# Fitting a minibinder to a PqqD family protein

This site poses a problem of mixed chemistry. A β-strand offers backbone groups for hydrogen bonding, while the surrounding strands and helices set hydrophobic side chains among histidines and charged residues. A binder has to cover the greasy surface without stranding the polar groups.

The target is a PqqD family protein from Roseobacteraceae, possibly a single domain of it: MARLLRQNEWLDVRQLEGQIFLIDEEGGRIHHLNETASALWRLLDTPATRKEVVAEFRFLFPEEDPVRLKSAIKGLLRDLVETGILKKSERQPPD

The starting binder has 93 residues: MDKVIFSIFDDGIVYYFEFDKETNRFKFLKLNKNGEFEYRPEDPEKLQDIIKKMAKLFAKLALEFMKKNGGNSSRGIRFLLRLYLIFFRLFLR

This is the structural model for those sequences.
């Protein structure tokens, strides 16, 4: 069963001059997201699997080398999870 | 004792650095294979570029927090104002 990626709901979200900041005051962390990471963050307003995220970006950027794009998006998603910006959960249908 | 870790997503690379409120110093970090932060050699040119870029944004972020809290001096606002003053000082150098 593929795991869903979702936003960490405890982060305070700020957008200033087209840049996104994520603030975990209690954890003592501040994250700044560039344009690509911001797009991944916004895409996950609805939880999705890694495969679904890669597919969406391949659709949005058809001119990019699909092998390089897939690799870059997988790396970025890994970094977002490791920093606590995204979380993994088991896929469960809503009730 | 009070440390803040920043994650900066820039050009396909994530830069991590730690700010120590007691010493007012920044240190570059990296994640190791176990998901733990380790100190890394500094790149002072890159760190300076990041600090200058962030100084303006931290000031605006502190102002936004002040407006949201009705102008009260909360712990979060004092933290952000302290960061602004440090970045302002570094920017002048």
């Amino acid at each position: 069963m593929a795991r869903l990626l979702r936003q960490n709901e405890w982060l305070d979200v700020r957008q200033l001059e087209g840049q996104i900041f994520l603030i975990d005051e209690e954890g003592g962390r501040i994250h700044h997201l560039n344009e690509t990471a911001s797009a991944l963050w916004r895409l996950l307003d609805t939880p999705a699997t890694r495969k679904e995220v890669v597919a969406e970006f391949r659709f949005l950027f058809p001119e990019e080398d699909p092998v390089r794009l897939k690799s870059a998006i997988k790396g970025l998603l890994r970094d977002l999870v490791e920093t606590g910006i995204l979380k993994k959960s088991e896929r469960q249908p809503p009730d | 004792m009070d440390k803040v870790i920043f994650s900066i997503f820039d050009d396909g690379i994530v830069y991590y650095f730690e700010f120590d409120k007691e010493t007012n110093r920044f240190k570059f970090l990296k994640l190791n294979k176990n998901g733990e932060f380790e100190y890394r050699p500094e790149d002072p040119e890159k760190l300076q570029d990041i600090i200058k870029k962030m100084a303006k944004l931290f000031a605006k972020l502190a102002l936004e927090f002040m407006k949201k809290n009705g102008g009260n001096s909360s712990r979060g606002i004092r933290f952000l104002l302290r960061l602004y003053l440090i970045f302002f000082r570094l920017f002048l150098r």

All structures and binding effects here come from computation, not experiment. Every mutation is in the binder, and each mutant is built from and compared with the template, the best design so far.

## The first strand and its surroundings

What happens when K3L and F9L are made together? The pair is predicted to be strongly deleterious, with no reliable bound structure. In the template, K3 only grazes the target's G28, but F9 nestles among the target's H32, L33, A37, L76, D79, L80 and I85. Leucine may fill that largely hydrophobic pocket less well than an aromatic ring.

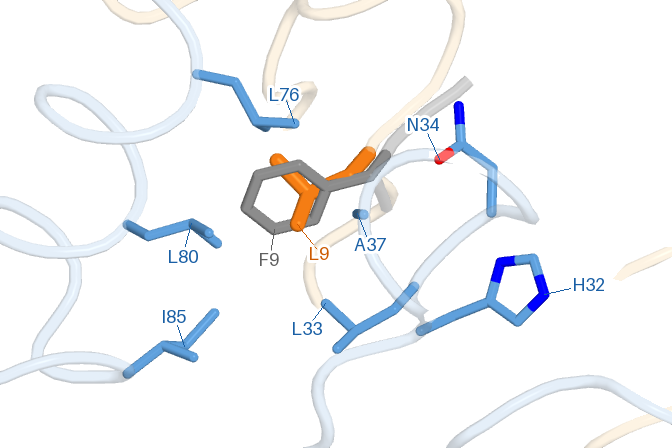
F9L near the target's L33, L76, L80 and I85, with the old side chain gray, the new one orange and target residues blue. Each close-up shows one of several predicted models, with close polar atoms joined by dashes; some don't hold up in repeat predictions, and the text doesn't count them.

And if F9L comes with I8G? The prediction is again strongly deleterious, and the binder's placement is uncertain. I8 has little contact with the target's H32, but glycine could loosen the strand. The shared F9L is a suspect in both mutants, though it is never tested alone.

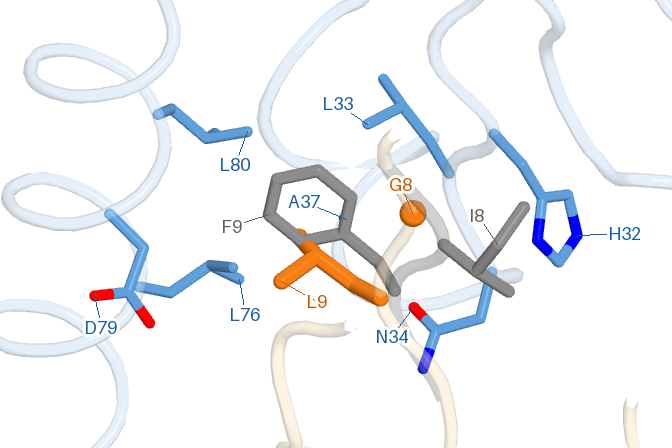
F9L and I8G beside the target's H32, L33, N34 and L76.

How does I5V fare with M54W, in the first helix? This mutant is predicted to be deleterious and yields no trustworthy pose. In the template, I5 pairs through its backbone with the target's G28 and I30, and M54 rests against the target's F21 and H32. Tryptophan may be too bulky there, or valine too small.

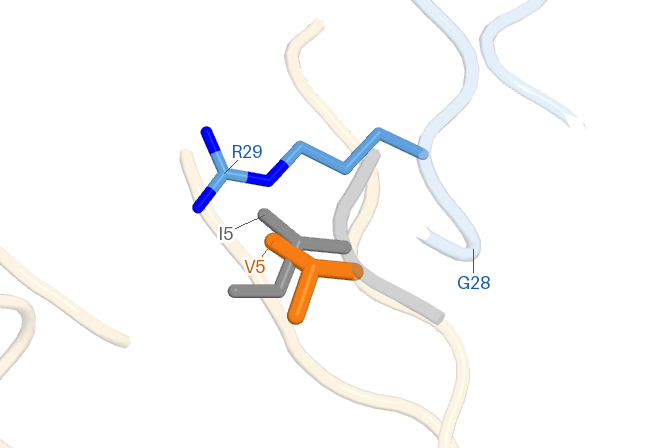
I5V beside the target's G28 and R29.

What does S7N do alone? It is predicted to be strongly deleterious, leaving the binding mode unresolved. S7 pairs with the backbone of the target's I30 and H32 and also hydrogen-bonds to its H31. A longer polar side chain may fit poorly where the strands run so close.

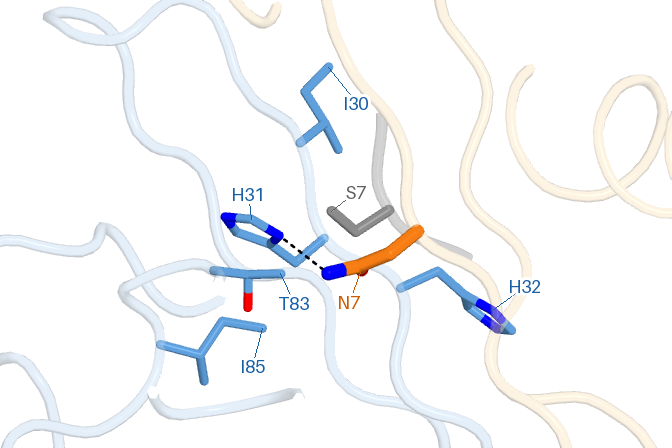
S7N near the target's I30, H31, H32 and T83.

What about S7V with E64W? A strongly deleterious effect is predicted, again without a dependable complex. Valine suits strands but has no hydroxyl to offer the target's H31. E64 merely brushes the target's L16, yet a bulky tryptophan there could also contribute.

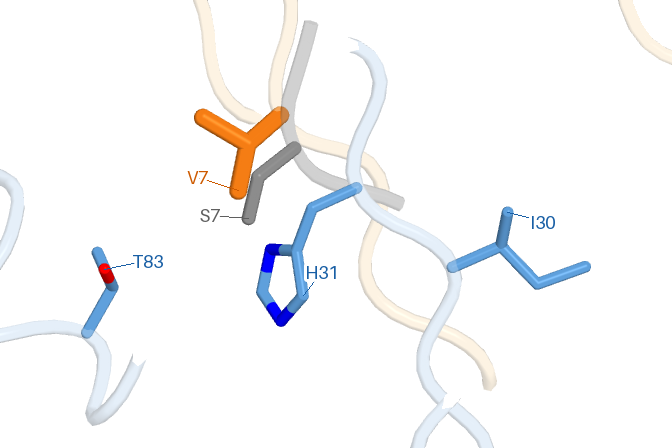
S7V near the target's I30, H31 and T83.

## The helices and the neighboring sheet

What comes of L83I, in the second helix? It is predicted to be beneficial, and this mutant becomes the template. L83 only skims the target's I30, I83 makes no lasting contact, and the binder's F79 also leaves I30. The contacts do not explain the gain.

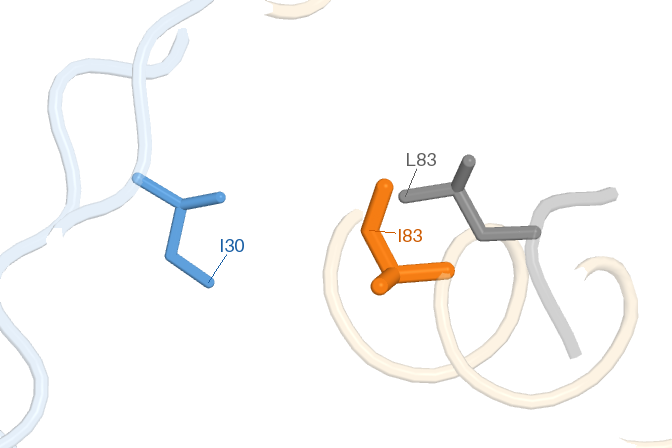
L83I near the target's I30.

How do F9M and L80R behave together? They are predicted to be deleterious. M9 still touches the target's L33, A37 and L76, but loses the ring's contacts with D79, L80 and I85. The binder's R80 trades packing on the target's I23 for salt bridges to its D12 and E25, while approaching its like-charged R14. The binder's V14, L31 and F37 also lose contact, so the salt bridges seem poor compensation for lost packing.

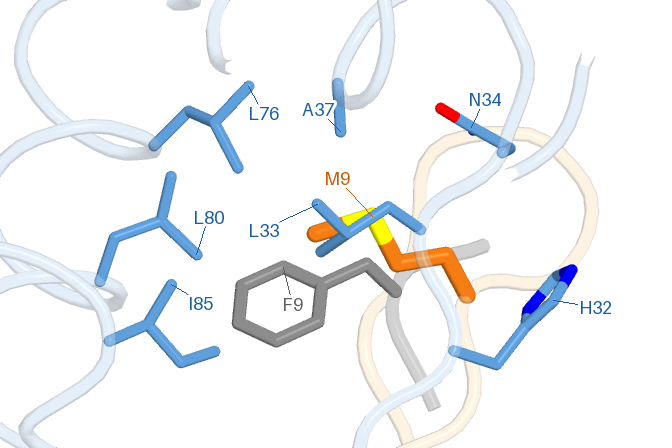
F9M among the target's L33, A37, L76, L80 and I85.

What is the effect of Y16S with F65D? The combination is predicted to be strongly deleterious, and no clear pose emerges. In the template, Y16 lies against the target's T83 and F65 against its R14. Aspartate might attract arginine, but both mutations remove an aromatic surface, which plausibly matters more.

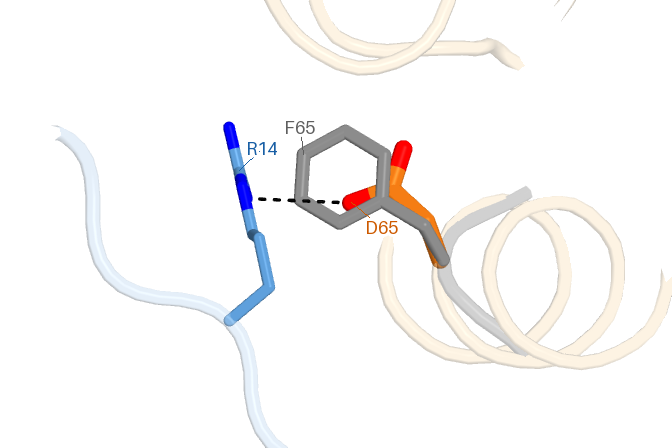
F65D near the target's R14.

How does the binder respond to L61A and L80P? This mutant is predicted to be strongly deleterious, with no settled docking position. The binder's L61 normally covers the target's R14, L16 and F21, and its L80 meets the target's I23. Alanine has little reach and proline disrupts helices, so either could be responsible.

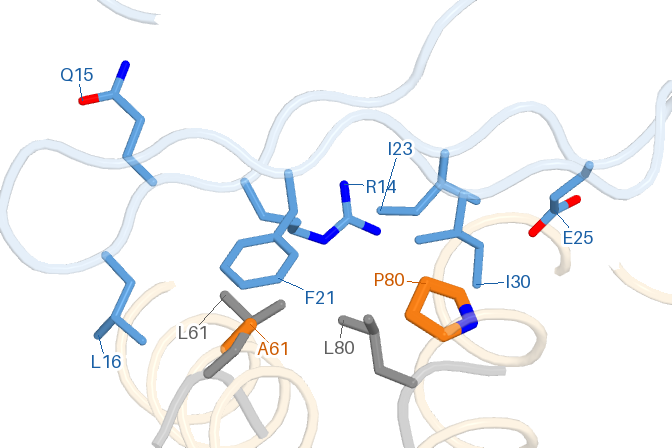
L61A and L80P facing the target's R14, L16, F21 and I23.

What follows from F58W with G76V? The pair is predicted to be strongly beneficial, and both enter the template. W58 keeps phenylalanine's packing on the target's F21 and gives up its I30, but adds a hydrogen bond to its H32, which an indole NH can supply. Where G76 hardly reached the target's E25, V76 packs against E25, I23, G28 and I30 and makes a backbone hydrogen bond to E25. The binder's F9, L57 and R75 gain contacts too. Both mutations plausibly help, but their shares are unknown.

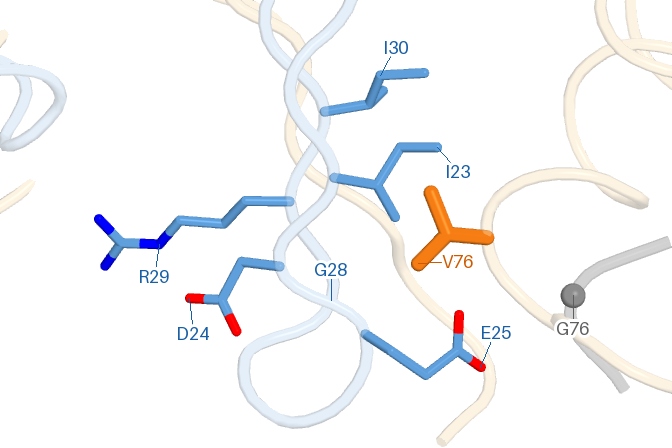
G76V near the target's I23, E25, G28 and I30, with the old binder laid onto the new pose.

What about M54F with R75E? A beneficial effect is predicted, and both are carried forward. F54 packs on the target's H32 as methionine does, perhaps more snugly with its flat ring. E75 keeps the backbone hydrogen bond to the target's E25 but loses arginine's additional bond to that residue's backbone. The contacts offer no clear reason for the gain.

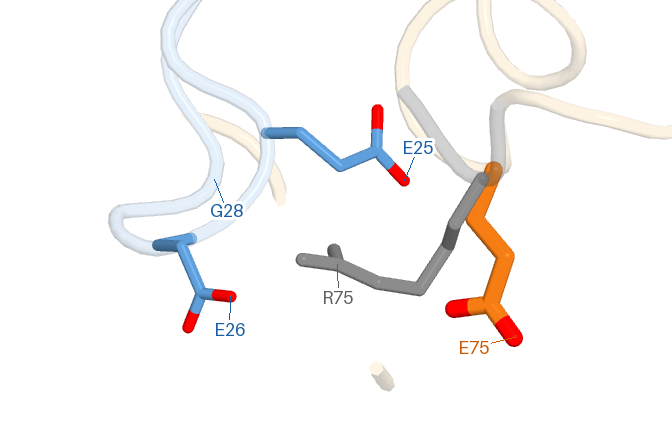
R75E near the target's E25, E26 and G28.

## The first helix's edge

What does L57M change? It is predicted to be neutral, so the template keeps leucine. Methionine retains the target's E17 and F21 and exchanges its L16 for Q19, apparently an even trade between similarly sized hydrophobic residues.

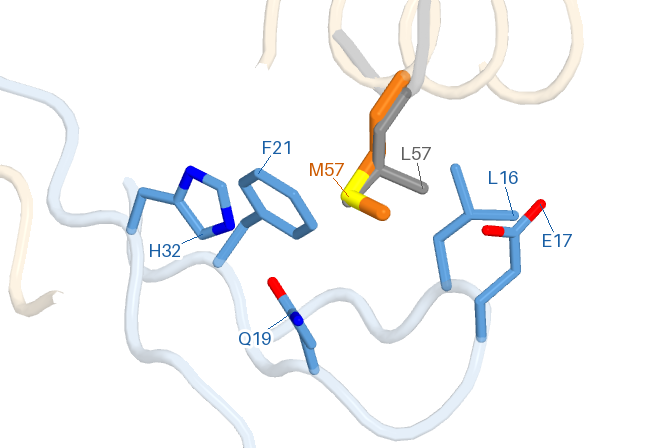
L57M beside the target's L16, E17, Q19 and F21.

How do K53E and K56R fare? Together they are predicted to be strongly deleterious. Neither position holds a steady target contact before or after, so the cause is unclear. Elsewhere, some packing is gained around the target's I30 and H31, while the binder's Y16 loses its hydrogen bond to the target's T83, and the binder's L31 and L57 leave the target's E82 and L16.

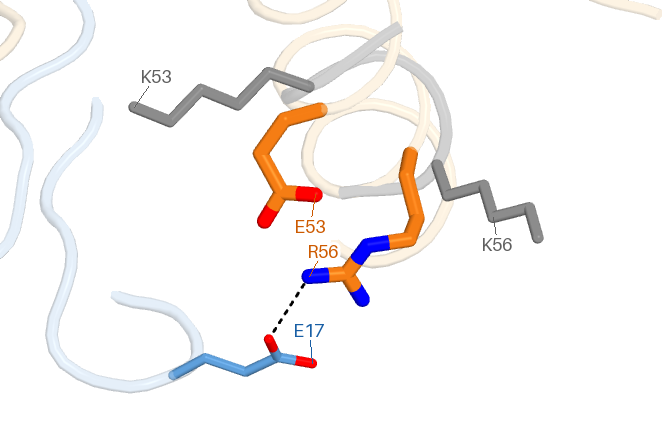
K56R and K53E near the target's E17.

## The strand pairing and the flanking helices

What happens when I5V accompanies F54I? The predicted effect is strongly deleterious. V5 preserves the backbone pairing with the target's G28 and I30, but I54 no longer reaches its H32. That lost contact is the visible difference, though valine may carry its own cost.

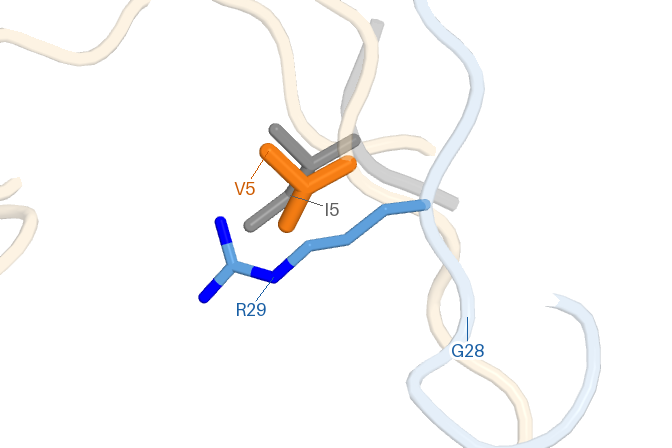
I5V next to the target's G28 and R29.

And I5V with S7N? This too is predicted to be strongly deleterious. The strand pairing survives, and N7 both hydrogen-bonds to and packs on the target's H31. However, the binder's F9 loses the target's D79 and T83, and Y16 loses its hydrogen bond to T83. Asparagine may nudge the sheet away from the target's helix.

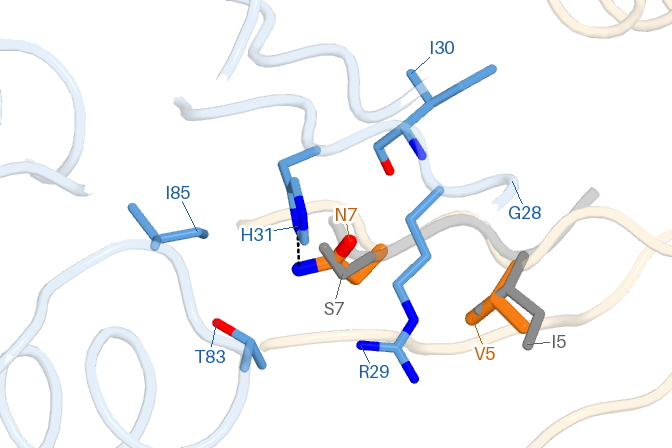
S7N and I5V along the target's G28 to H31, near T83 and I85.

What does I5V do alongside L80F? The mutant is predicted to be strongly deleterious. V5 pairs as before, and F80 touches the target's I30 as leucine does. But the binder's E75, V76 and I77 lose contacts with the target's E25, G28 and I23, respectively, suggesting that the larger ring displaces the helix. The binder's V4 and F79 gain I30, while its K68 nears the like-charged R14 of the target.

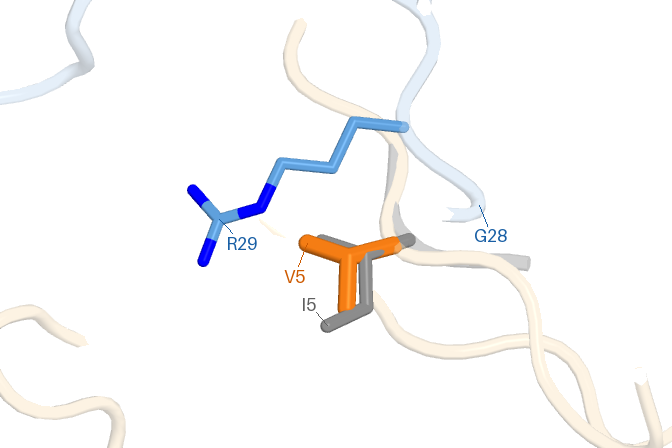
I5V with the target's G28 and R29.

What results from K56R with the reversion I83L? A strongly deleterious outcome is predicted, even though R56 gains a salt bridge to the target's E17. Binder position 83 stays off the target either way. The binder's F9 loses the target's T83, Y16 loses its hydrogen bond there, L31 leaves the target's E82, and K68 approaches its R14. This fits an indirect role for I83, but K56R may share the responsibility.

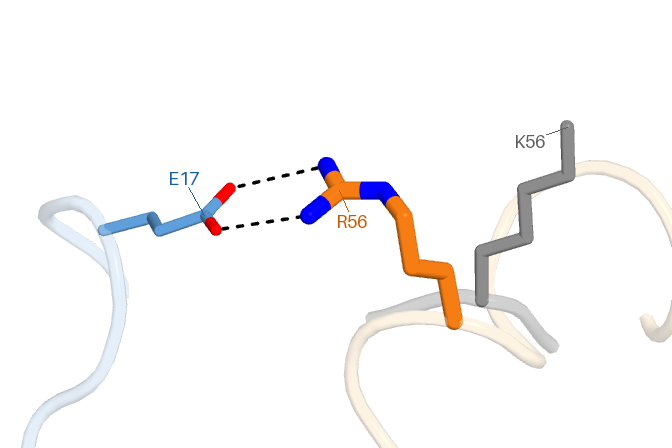
K56R beside the target's E17.

## The interface as a whole

The best design carries M54F, F58W, R75E, G76V and L83I. It is predicted to bind far better than the start, with a confidently modelled interface.

Its sequence is: MDKVIFSIFDDGIVYYFEFDKETNRFKFLKLNKNGEFEYRPEDPEKLQDIIKKFAKLWAKLALEFMKKNGGNSSEVIRFLLRIYLIFFRLFLR

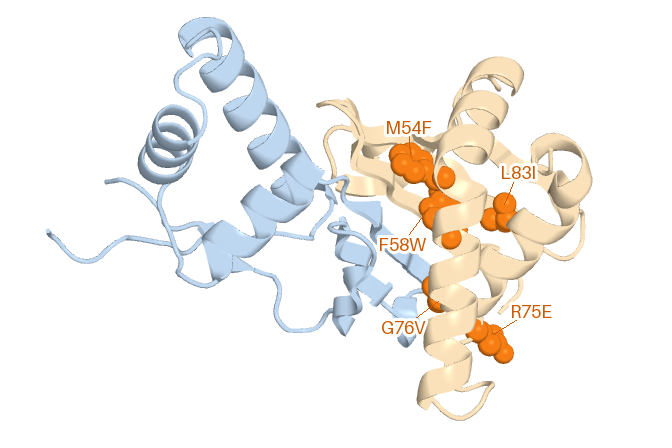
The final complex, with the target pale blue, the binder pale orange and side chains that differ from the start as orange spheres.

The predictions favor a binder strand that pairs with the target's backbone from G28 to N34. It carries a small serine at position 7 for the target's H31, and phenylalanine at 9 for the pocket formed by the target's L33, L76, L80 and I85. Nearby, the binder's Y16 both packs on and hydrogen-bonds to the target's T83.

On the binder's first helix, they favor F54 and W58 against the target's H32 and F21, leucine or methionine at 57, and hydrophobic L61 and F65 over the target's R14. On the second, compact aliphatic side chains at 76, 77 and 80 cover the target's I23 and I30, with isoleucine preferred at 83. Many of these preferences rest on paired mutations.

The predictions argue against enlarging binder position 7, removing the interface's aromatic rings, or placing arginine, proline or phenylalanine at binder position 80. Every mutant containing I5V or K56R also fares worse, although neither is tested alone. Added salt bridges do not rescue these designs when packing is lost elsewhere.